Fitting a nanobody to a ferredoxin

A phenylalanine on one of the helices of a ferredoxin from Eubacteriales marks the site considered here, a mix of nonpolar and charged side chains. This ferredoxin is our target, and the binder is a nanobody. Every structure and every effect on binding is computed by a predictive model rather than measured.

Target sequence: MKMNRNEMEALYAFGCPNLKATVERLRMVAALAPDPVAKKLFYMFSVKLSAEGVERWYRCFYCKLRVLKNYKC

Starting nanobody: QVQLQESGGGLVQAGGSLRLSCAASGSISSIAYMGWYRQAPGKQRELVAVILGGSLIYADSVKGRFTISRDNAKNTVYLQMDSLRPEDTAVYYCNAARRDLVPKWYWGQGTQVTVSS

Predicted structure:
């Protein structure tokens, strides 16, 4: 799966180590977002993260993302 | 929790410039999304520009004319508006979301921008 810059920033901004929780957070952010562009960004990213097989690598990827931005796993 | 205060609005002639400011206070250490929206009379509120972490997002109608920037030391976001047109006339609202409390969006009270022909 490929992520663009906006998706990486959204993951850093609202994500957590738990994949299900991250998907739920992104969908809540999308539901409450004030405009269609933000809604689409957050909702569609949550759909990408719901794809089969993502759970196998998500936590490790998220921890690496946090290390690059000074987050500890 | 988070308070947002806009300033810098006013009346300007077409072709002119304005700089809007939005200062954030309160529980601000977790703000991850800040930006500007506008609402013209009789229209729906629309996105103007947003900072999401290191990414900048602009509405097509303002690209090349408006610049969003941030001063992290002051927790202030700016909107530099150049080459203003009468259709930019609107109330401009500052907006923010916190990274650690996903469902909560914060709004300022708005500042009027009027562009005369």
């Amino acid at each position: 799966m490929k992520m663009n810059r906006n998706e990486m920033e959204a993951l850093y901004a609202f994500g957590c180590p738990n994949l299900k929780a991250t998907v739920e957070r992104l969908r809540m952010v999308a539901a409450l977002a004030p405009d269609p562009v933000a809604k689409k960004l957050f909702y569609m990213f949550s759909v990408k993260l719901s794809a089969e097989g993502v759970e196998r690598w998500y936590r490790c990827f998220y921890c690496k993302l946090r290390v690059l931005k000074n987050y500890k796993c | 929790q988070v308070q947002l205060q806009e300033s810098g609005g006013g009346l300007v002639q077409a072709g002119g410039s304005l700089r809007l400011s939005c200062a954030a206070s309160g529980s601000i250490s977790s703000i991850a999304y800040m930006g500007w929206y506008r609402q013209a009379p009789g229209k729906q509120r629309e996105l103007v520009a947003v900072i999401l972490g290191g990414s900048l997002i602009y509405a097509d109608s303002v690209k090349g004319r408006f610049t969003i920037s941030r001063d992290n030391a002051k927790n202030t976001v700016y909107l530099q508006m150049d080459s203003l047109r009468p259709e930019d006339t609107a109330v401009y609202y500052c907006n923010a979301a916190r990274r650690d409390l996903v469902p909560k969006w914060y709004w300022g009270q708005g500042t009027q921008v009027t562009v005369s022909s």

Residues are numbered sequentially along each chain, not by an antibody scheme. Initially, the binder's CDR1 meets target Ala13 and Phe42, CDR2 lies along target Asn6 to Ala10, CDR3 reaches that phenylalanine, target Phe14, and the framework covers target Pro34 and Asp35. All mutations are in the binder, and each variant is compared with its parent, the best design so far.

Problem: Weaker or stronger, the binder with Leu52Ala and Gly54Ala?

Solution: Weaker, by prediction. In the parent's CDR2, Leu52 rests against target Glu9, Ala10 and Phe42, and the Gly54 backbone hydrogen-bonds to target Glu9. The variant cannot be placed reliably, but lost nonpolar surface or reduced backbone freedom could be responsible.

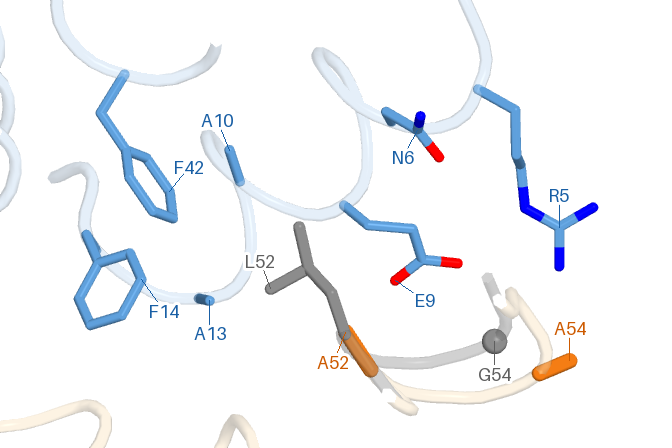
Leu52Ala and Gly54Ala are overlaid on the parent's pose near target Glu9, Ala10 and Phe42, with old side chains gray, new ones orange and target residues blue. Only one of the repeated predictions is pictured each time, with dashes for its possible hydrogen bonds; the description keeps to bonds found in a majority of the models.

Problem: With Ala32Thr and Arg99Leu, does the binder become less sticky?

Solution: Yes, it is predicted to be less sticky. Binder Ala32 in CDR1 and Arg99 in CDR3 both touch target Ala13, and the arginine sits near a like charge, target Arg66. Leucine should relieve that repulsion, and without a dependable pose the loss remains unexplained.

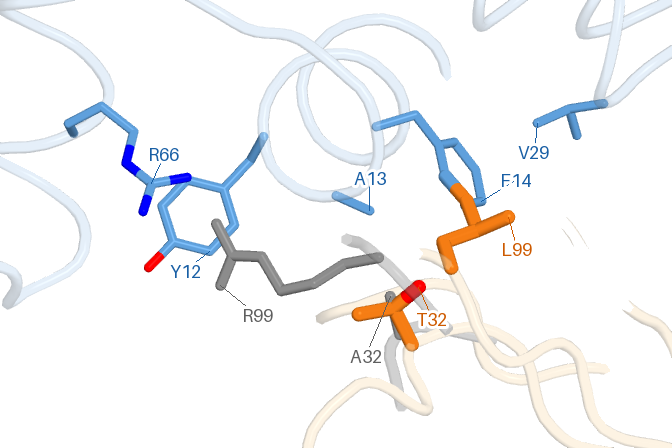
Arg99Leu and Ala32Thr appear with target Ala13, Phe14 and Arg66.

Problem: Does the variant with Ser55Glu and Arg98Trp hold on more tightly?

Solution: Seemingly not; its modelled grip loosens. Binder Ser55 in CDR2 hydrogen-bonds to target Asn6, while Arg98 in CDR3 only grazes target Phe14. The new arrangement is uncertain, though glutamate might forfeit that bond or repel target Glu9.

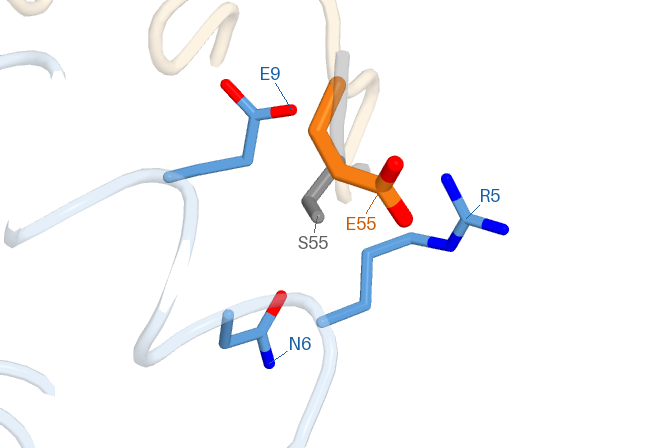
Ser55Glu is shown beside target Arg5, Asn6 and Glu9.

Problem: Is the variant with Ala97Leu and Arg99Ser likely to gain or lose affinity?

Solution: It is predicted to gain, and becomes the parent. In CDR3, Ala97 touches only target Phe14, whereas leucine also reaches target Val29 and Phe42, plausibly filling a nonpolar hollow. Binder Ser99 removes the charge near target Arg66, touches target Phe14, and hydrogen-bonds to the target Ala13 backbone and, through its own backbone, to target Arg25. Neither mutation can be credited alone.

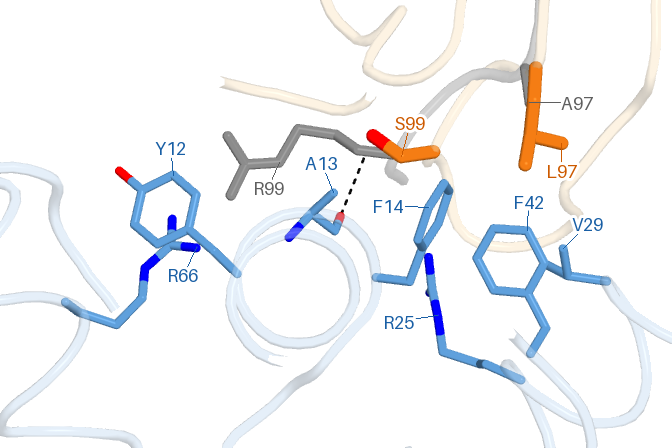
Arg99Ser and Ala97Leu appear among target Phe14, Arg25, Val29, Phe42 and Arg66.

Problem: Weaker or stronger, the binder with Gly53Arg and Arg98Thr?

Solution: Stronger, by prediction, and both mutations are kept. Gly53 in CDR2 scarcely reaches target Glu9, but arginine forms a salt bridge with it and lies against target Tyr12 and Ala13. Binder Thr98 remains marginal. The charge pairing may outweigh the hydrogen bonds lost from binder Gly54 to target Glu9 and from binder Ser99 to target Ala13.

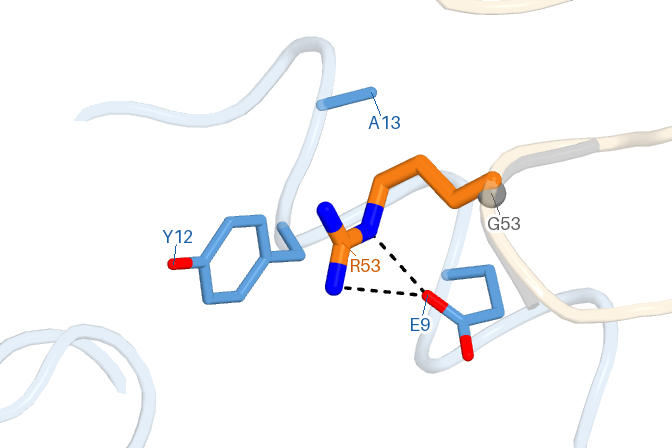
Gly53Arg is shown with target Glu9, Tyr12 and Ala13.

Problem: With Ser55Leu and Ile57Arg, does the binder become less sticky?

Solution: Yes, far less sticky in the model. Both CDR2 residues meet target Asn6 in the parent, and the serine also touches target Arg5. No trustworthy pose emerges, but leucine's side chain cannot keep serine's hydrogen bond, and added positive charge near target Arg5 may be unwelcome.

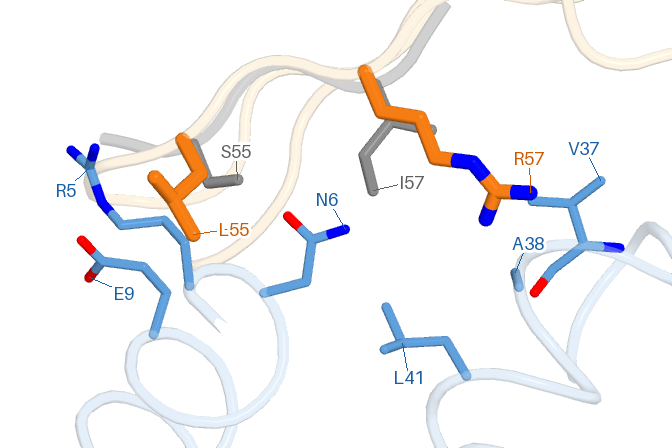
Ser55Leu and Ile57Arg are overlaid on the parent's pose near target Arg5 and Asn6.

Problem: Does the variant with Ala32Phe and Leu97Phe hold on more tightly?

Solution: Seemingly not; its predicted grip loosens greatly. Binder Ala32 and Leu97 both lean on target Phe14 in the parent. Aromatic rings at both positions may overcrowd that spot, although the variant's placement is too uncertain to confirm it.

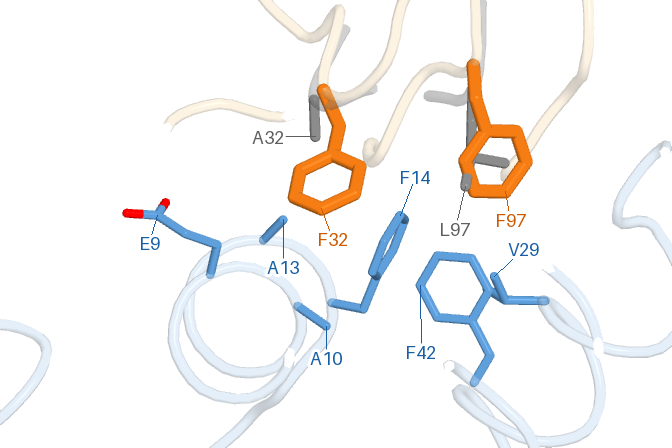
Ala32Phe and Leu97Phe appear with target Ala13, Phe14, Val29 and Phe42.

Problem: Is the variant with Arg53Met and Thr98Ile likely to gain or lose affinity?

Solution: It is expected to lose a great deal. Methionine gives up the salt bridge and, in a changed pose, touches target Asn6, Glu9, Ala10, Leu41 and Phe42. Binder Ile98 makes no consistent contact. Nonpolar packing seems a poor substitute for the charge pair, though the mutations are not separated.

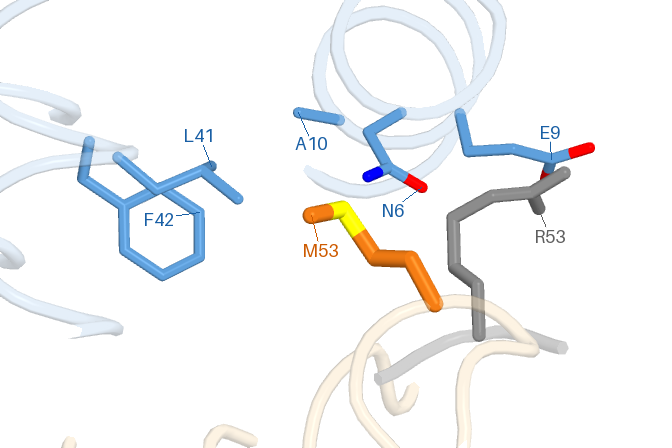
Arg53Met is shown near target Glu9, Leu41 and Phe42, with the parent overlaid on the new pose.

Problem: Weaker or stronger, the binder with Leu52Arg and Thr98Met?

Solution: Much weaker, as computed. Binder Leu52 lies against target Asn6, Glu9 and Ala10, whereas arginine offers only a hydrogen bond to that asparagine. The neighboring binder Arg53 loses its salt bridge, and Met98 stays peripheral. The leucine may help seat CDR2 against the helix.

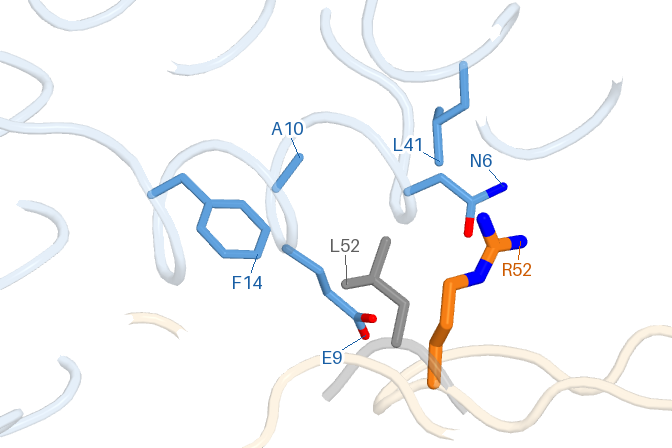
Leu52Arg appears beside target Asn6, Glu9 and Ala10.

Problem: With Tyr33Ala and Gly54Tyr, does the binder become less sticky?

Solution: Yes, the predicted drop is large. In the parent, Tyr33 of CDR1 meets target Phe42, and the Gly54 backbone now hydrogen-bonds to target Arg5. The variant has no reliable placement; removing the aromatic contact or crowding the CDR2 turn could each hurt.

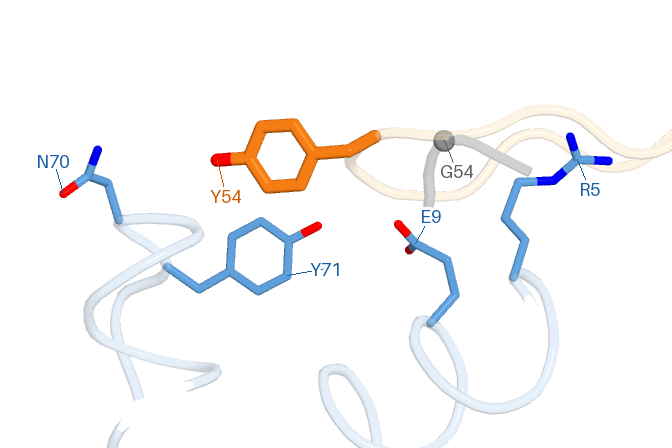
Gly54Tyr is shown with target Arg5, Glu9, Asn70 and Tyr71.

Problem: Does the Arg53Ser variant hold on more tightly?

Solution: Seemingly not; its computed grip loosens. Serine still hydrogen-bonds to target Glu9, but lacks the salt bridge and the reach to target Tyr12 and Ala13. This lone mutation shows that the arginine contributes in the model, probably through both charge and length.

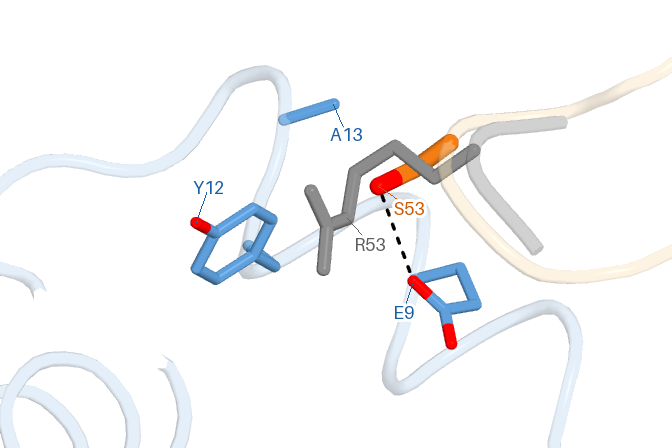
Arg53Ser appears with target Glu9, Tyr12 and Ala13.

Problem: Is the variant with Ala32Phe and Ser99Ala likely to gain or lose affinity?

Solution: It is predicted to lose heavily. The new ring extends beyond target Phe14 to Glu9, Ala10, Ala13 and Phe42, while binder Ala99 touches target Ala13 and Phe14. However, binder Tyr33 leaves target Phe42, and binder Leu52 leaves target Glu9 and Ala10. The ring appears to gain contacts by displacing its neighbors.

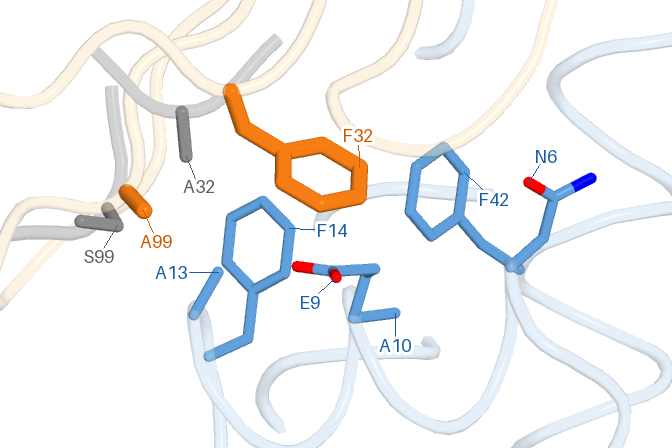
Ala32Phe and Ser99Ala are shown among target Glu9, Ala10, Ala13, Phe14 and Phe42.

Problem: Weaker or stronger, the binder with Leu97Tyr and Pro103Val?

Solution: Far weaker, by prediction. In the parent's CDR3, Leu97 sits among nonpolar side chains and Pro103 rests on target Arg25 and Val29. The new contacts cannot be read with confidence. Tyrosine may be too large and polar, and losing proline may slacken the loop.

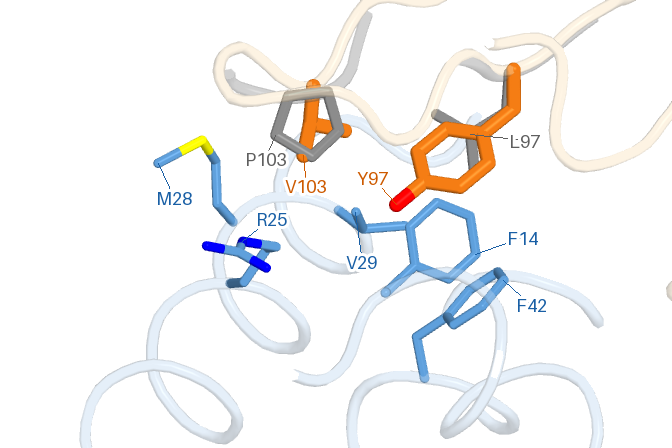
Leu97Tyr and Pro103Val are overlaid on the parent's pose near target Phe14, Arg25, Val29 and Phe42.

Problem: With Ser99Trp, does the binder become less sticky?

Solution: Yes, much less sticky, as modelled. Serine touches target Phe14, and tryptophan adds target Arg25 and Val29. Yet binder Leu97 loses target Phe42, binder Pro103 loses target Arg25, and binder Leu52 loses target Asn6. Bulk here seems to disturb the wider fit.

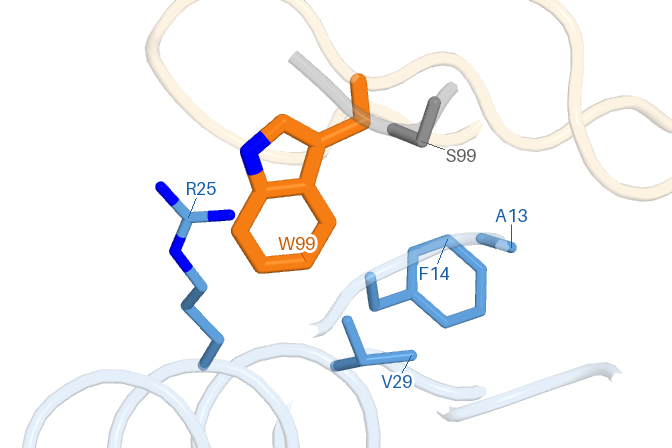
Ser99Trp appears beside target Phe14, Arg25 and Val29.

Problem: Does the Gly54Leu variant hold on more tightly?

Solution: Seemingly not; its predicted grip loosens sharply. The backbone hydrogen bond switches from target Arg5 to Glu9, binder Arg53 loses its salt bridge, and binder Leu52 slips off target Asn6 and Ala10. Glycine probably permits a loop shape that positions these neighbors.

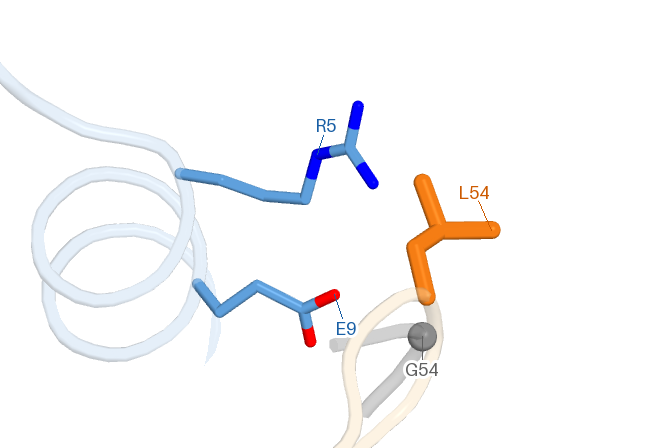
Gly54Leu is shown with target Arg5 and Glu9.

Problem: Is the variant with Leu52Lys and Trp105Ile likely to gain or lose affinity?

Solution: A large loss is expected. Trp105 in CDR3 spans target Val29, Leu32, Ala33, Pro34 and Phe42, and hydrogen-bonds to the valine's backbone. Isoleucine offers neither that breadth nor a side-chain donor, while lysine puts charge where binder Leu52 packs. Lacking a credible pose, we can only suspect both.

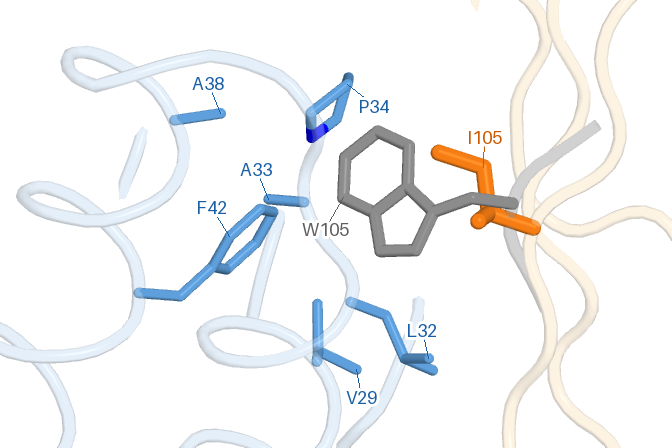
Trp105Ile appears among target Val29, Leu32, Ala33, Pro34 and Phe42.

Problem: Weaker or stronger, the binder with Ala32Val and Leu101Ala?

Solution: Stronger, as computed, and this variant becomes the parent. Valine keeps alanine's contact with target Phe14 and adds target Ala13. In CDR3, Leu101 merely brushes target Arg25, but after the change the backbones of binder Ser99, Asp100 and Ala101 hydrogen-bond to it. Snugger packing, a better-settled loop or both may account for the gain.

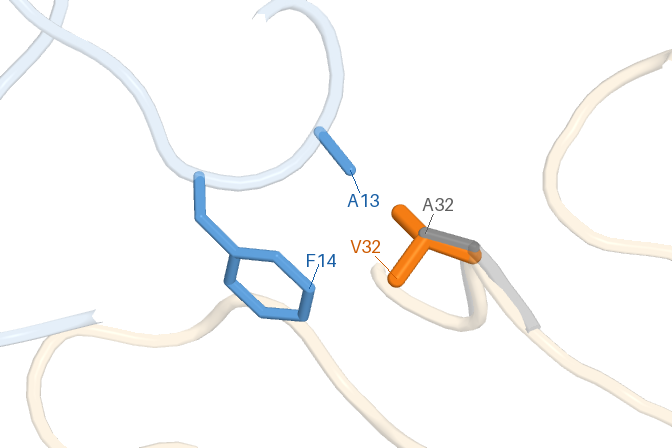
Ala32Val is shown beside target Ala13 and Phe14.

Problem: With Tyr33Trp, does the binder become less sticky?

Solution: No, it is predicted to become stickier, and the mutation is kept. Tryptophan preserves tyrosine's contact with target Phe42 and also reaches target Ala38. Its broader ring probably covers this nonpolar patch more fully.

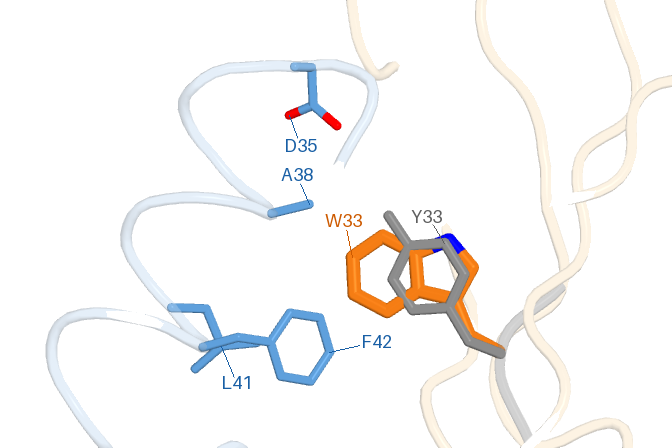
Tyr33Trp appears with target Asp35, Ala38, Leu41 and Phe42.

This last variant is the best overall, with a confidently modelled interface and far better predicted binding than the start. It carries Ala32Val, Tyr33Trp, Gly53Arg, Ala97Leu, Arg98Thr, Arg99Ser and Leu101Ala.

Final nanobody: QVQLQESGGGLVQAGGSLRLSCAASGSISSIVWMGWYRQAPGKQRELVAVILRGSLIYADSVKGRFTISRDNAKNTVYLQMDSLRPEDTAVYYCNALTSDAVPKWYWGQGTQVTVSS

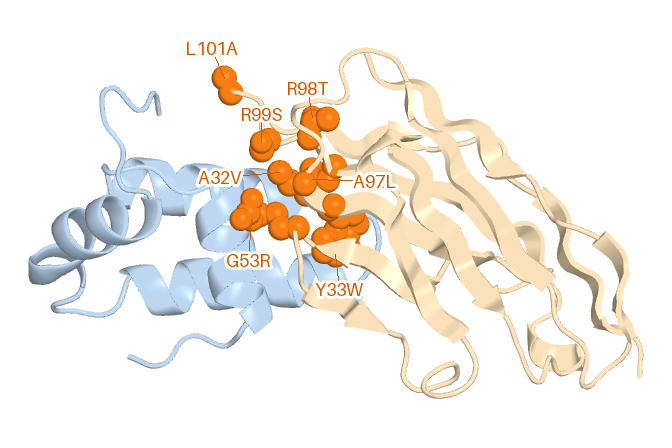
The whole final complex shows the target in pale blue, the binder in pale orange and the side chains that differ from the start as orange spheres.

What, then, does this target want? Around target Phe14, Val29 and Phe42, the predictions favor nonpolar side chains of well-matched size: valine at binder position 32, tryptophan at 33 and leucine at 97. Binder Pro103 and Trp105 complete that surface, although neither is tested alone, and the unchanged framework covers target Pro34 and Asp35.

Near target Glu9, they favor a long, positive arginine at binder position 53, flanked by leucine at 52 and glycine at 54, with binder Ser55 bonding to target Asn6. Near target Arg25, they favor small residues at binder positions 99 and 101, perhaps because these let the backbone approach. They disfavor bulk at binder positions 54 and 99 and, on the less direct evidence of paired mutations, aromatic rings at 32 or 97 and charge at 52. A larger side chain is best avoided when its new contacts come at the expense of those its neighbors already make.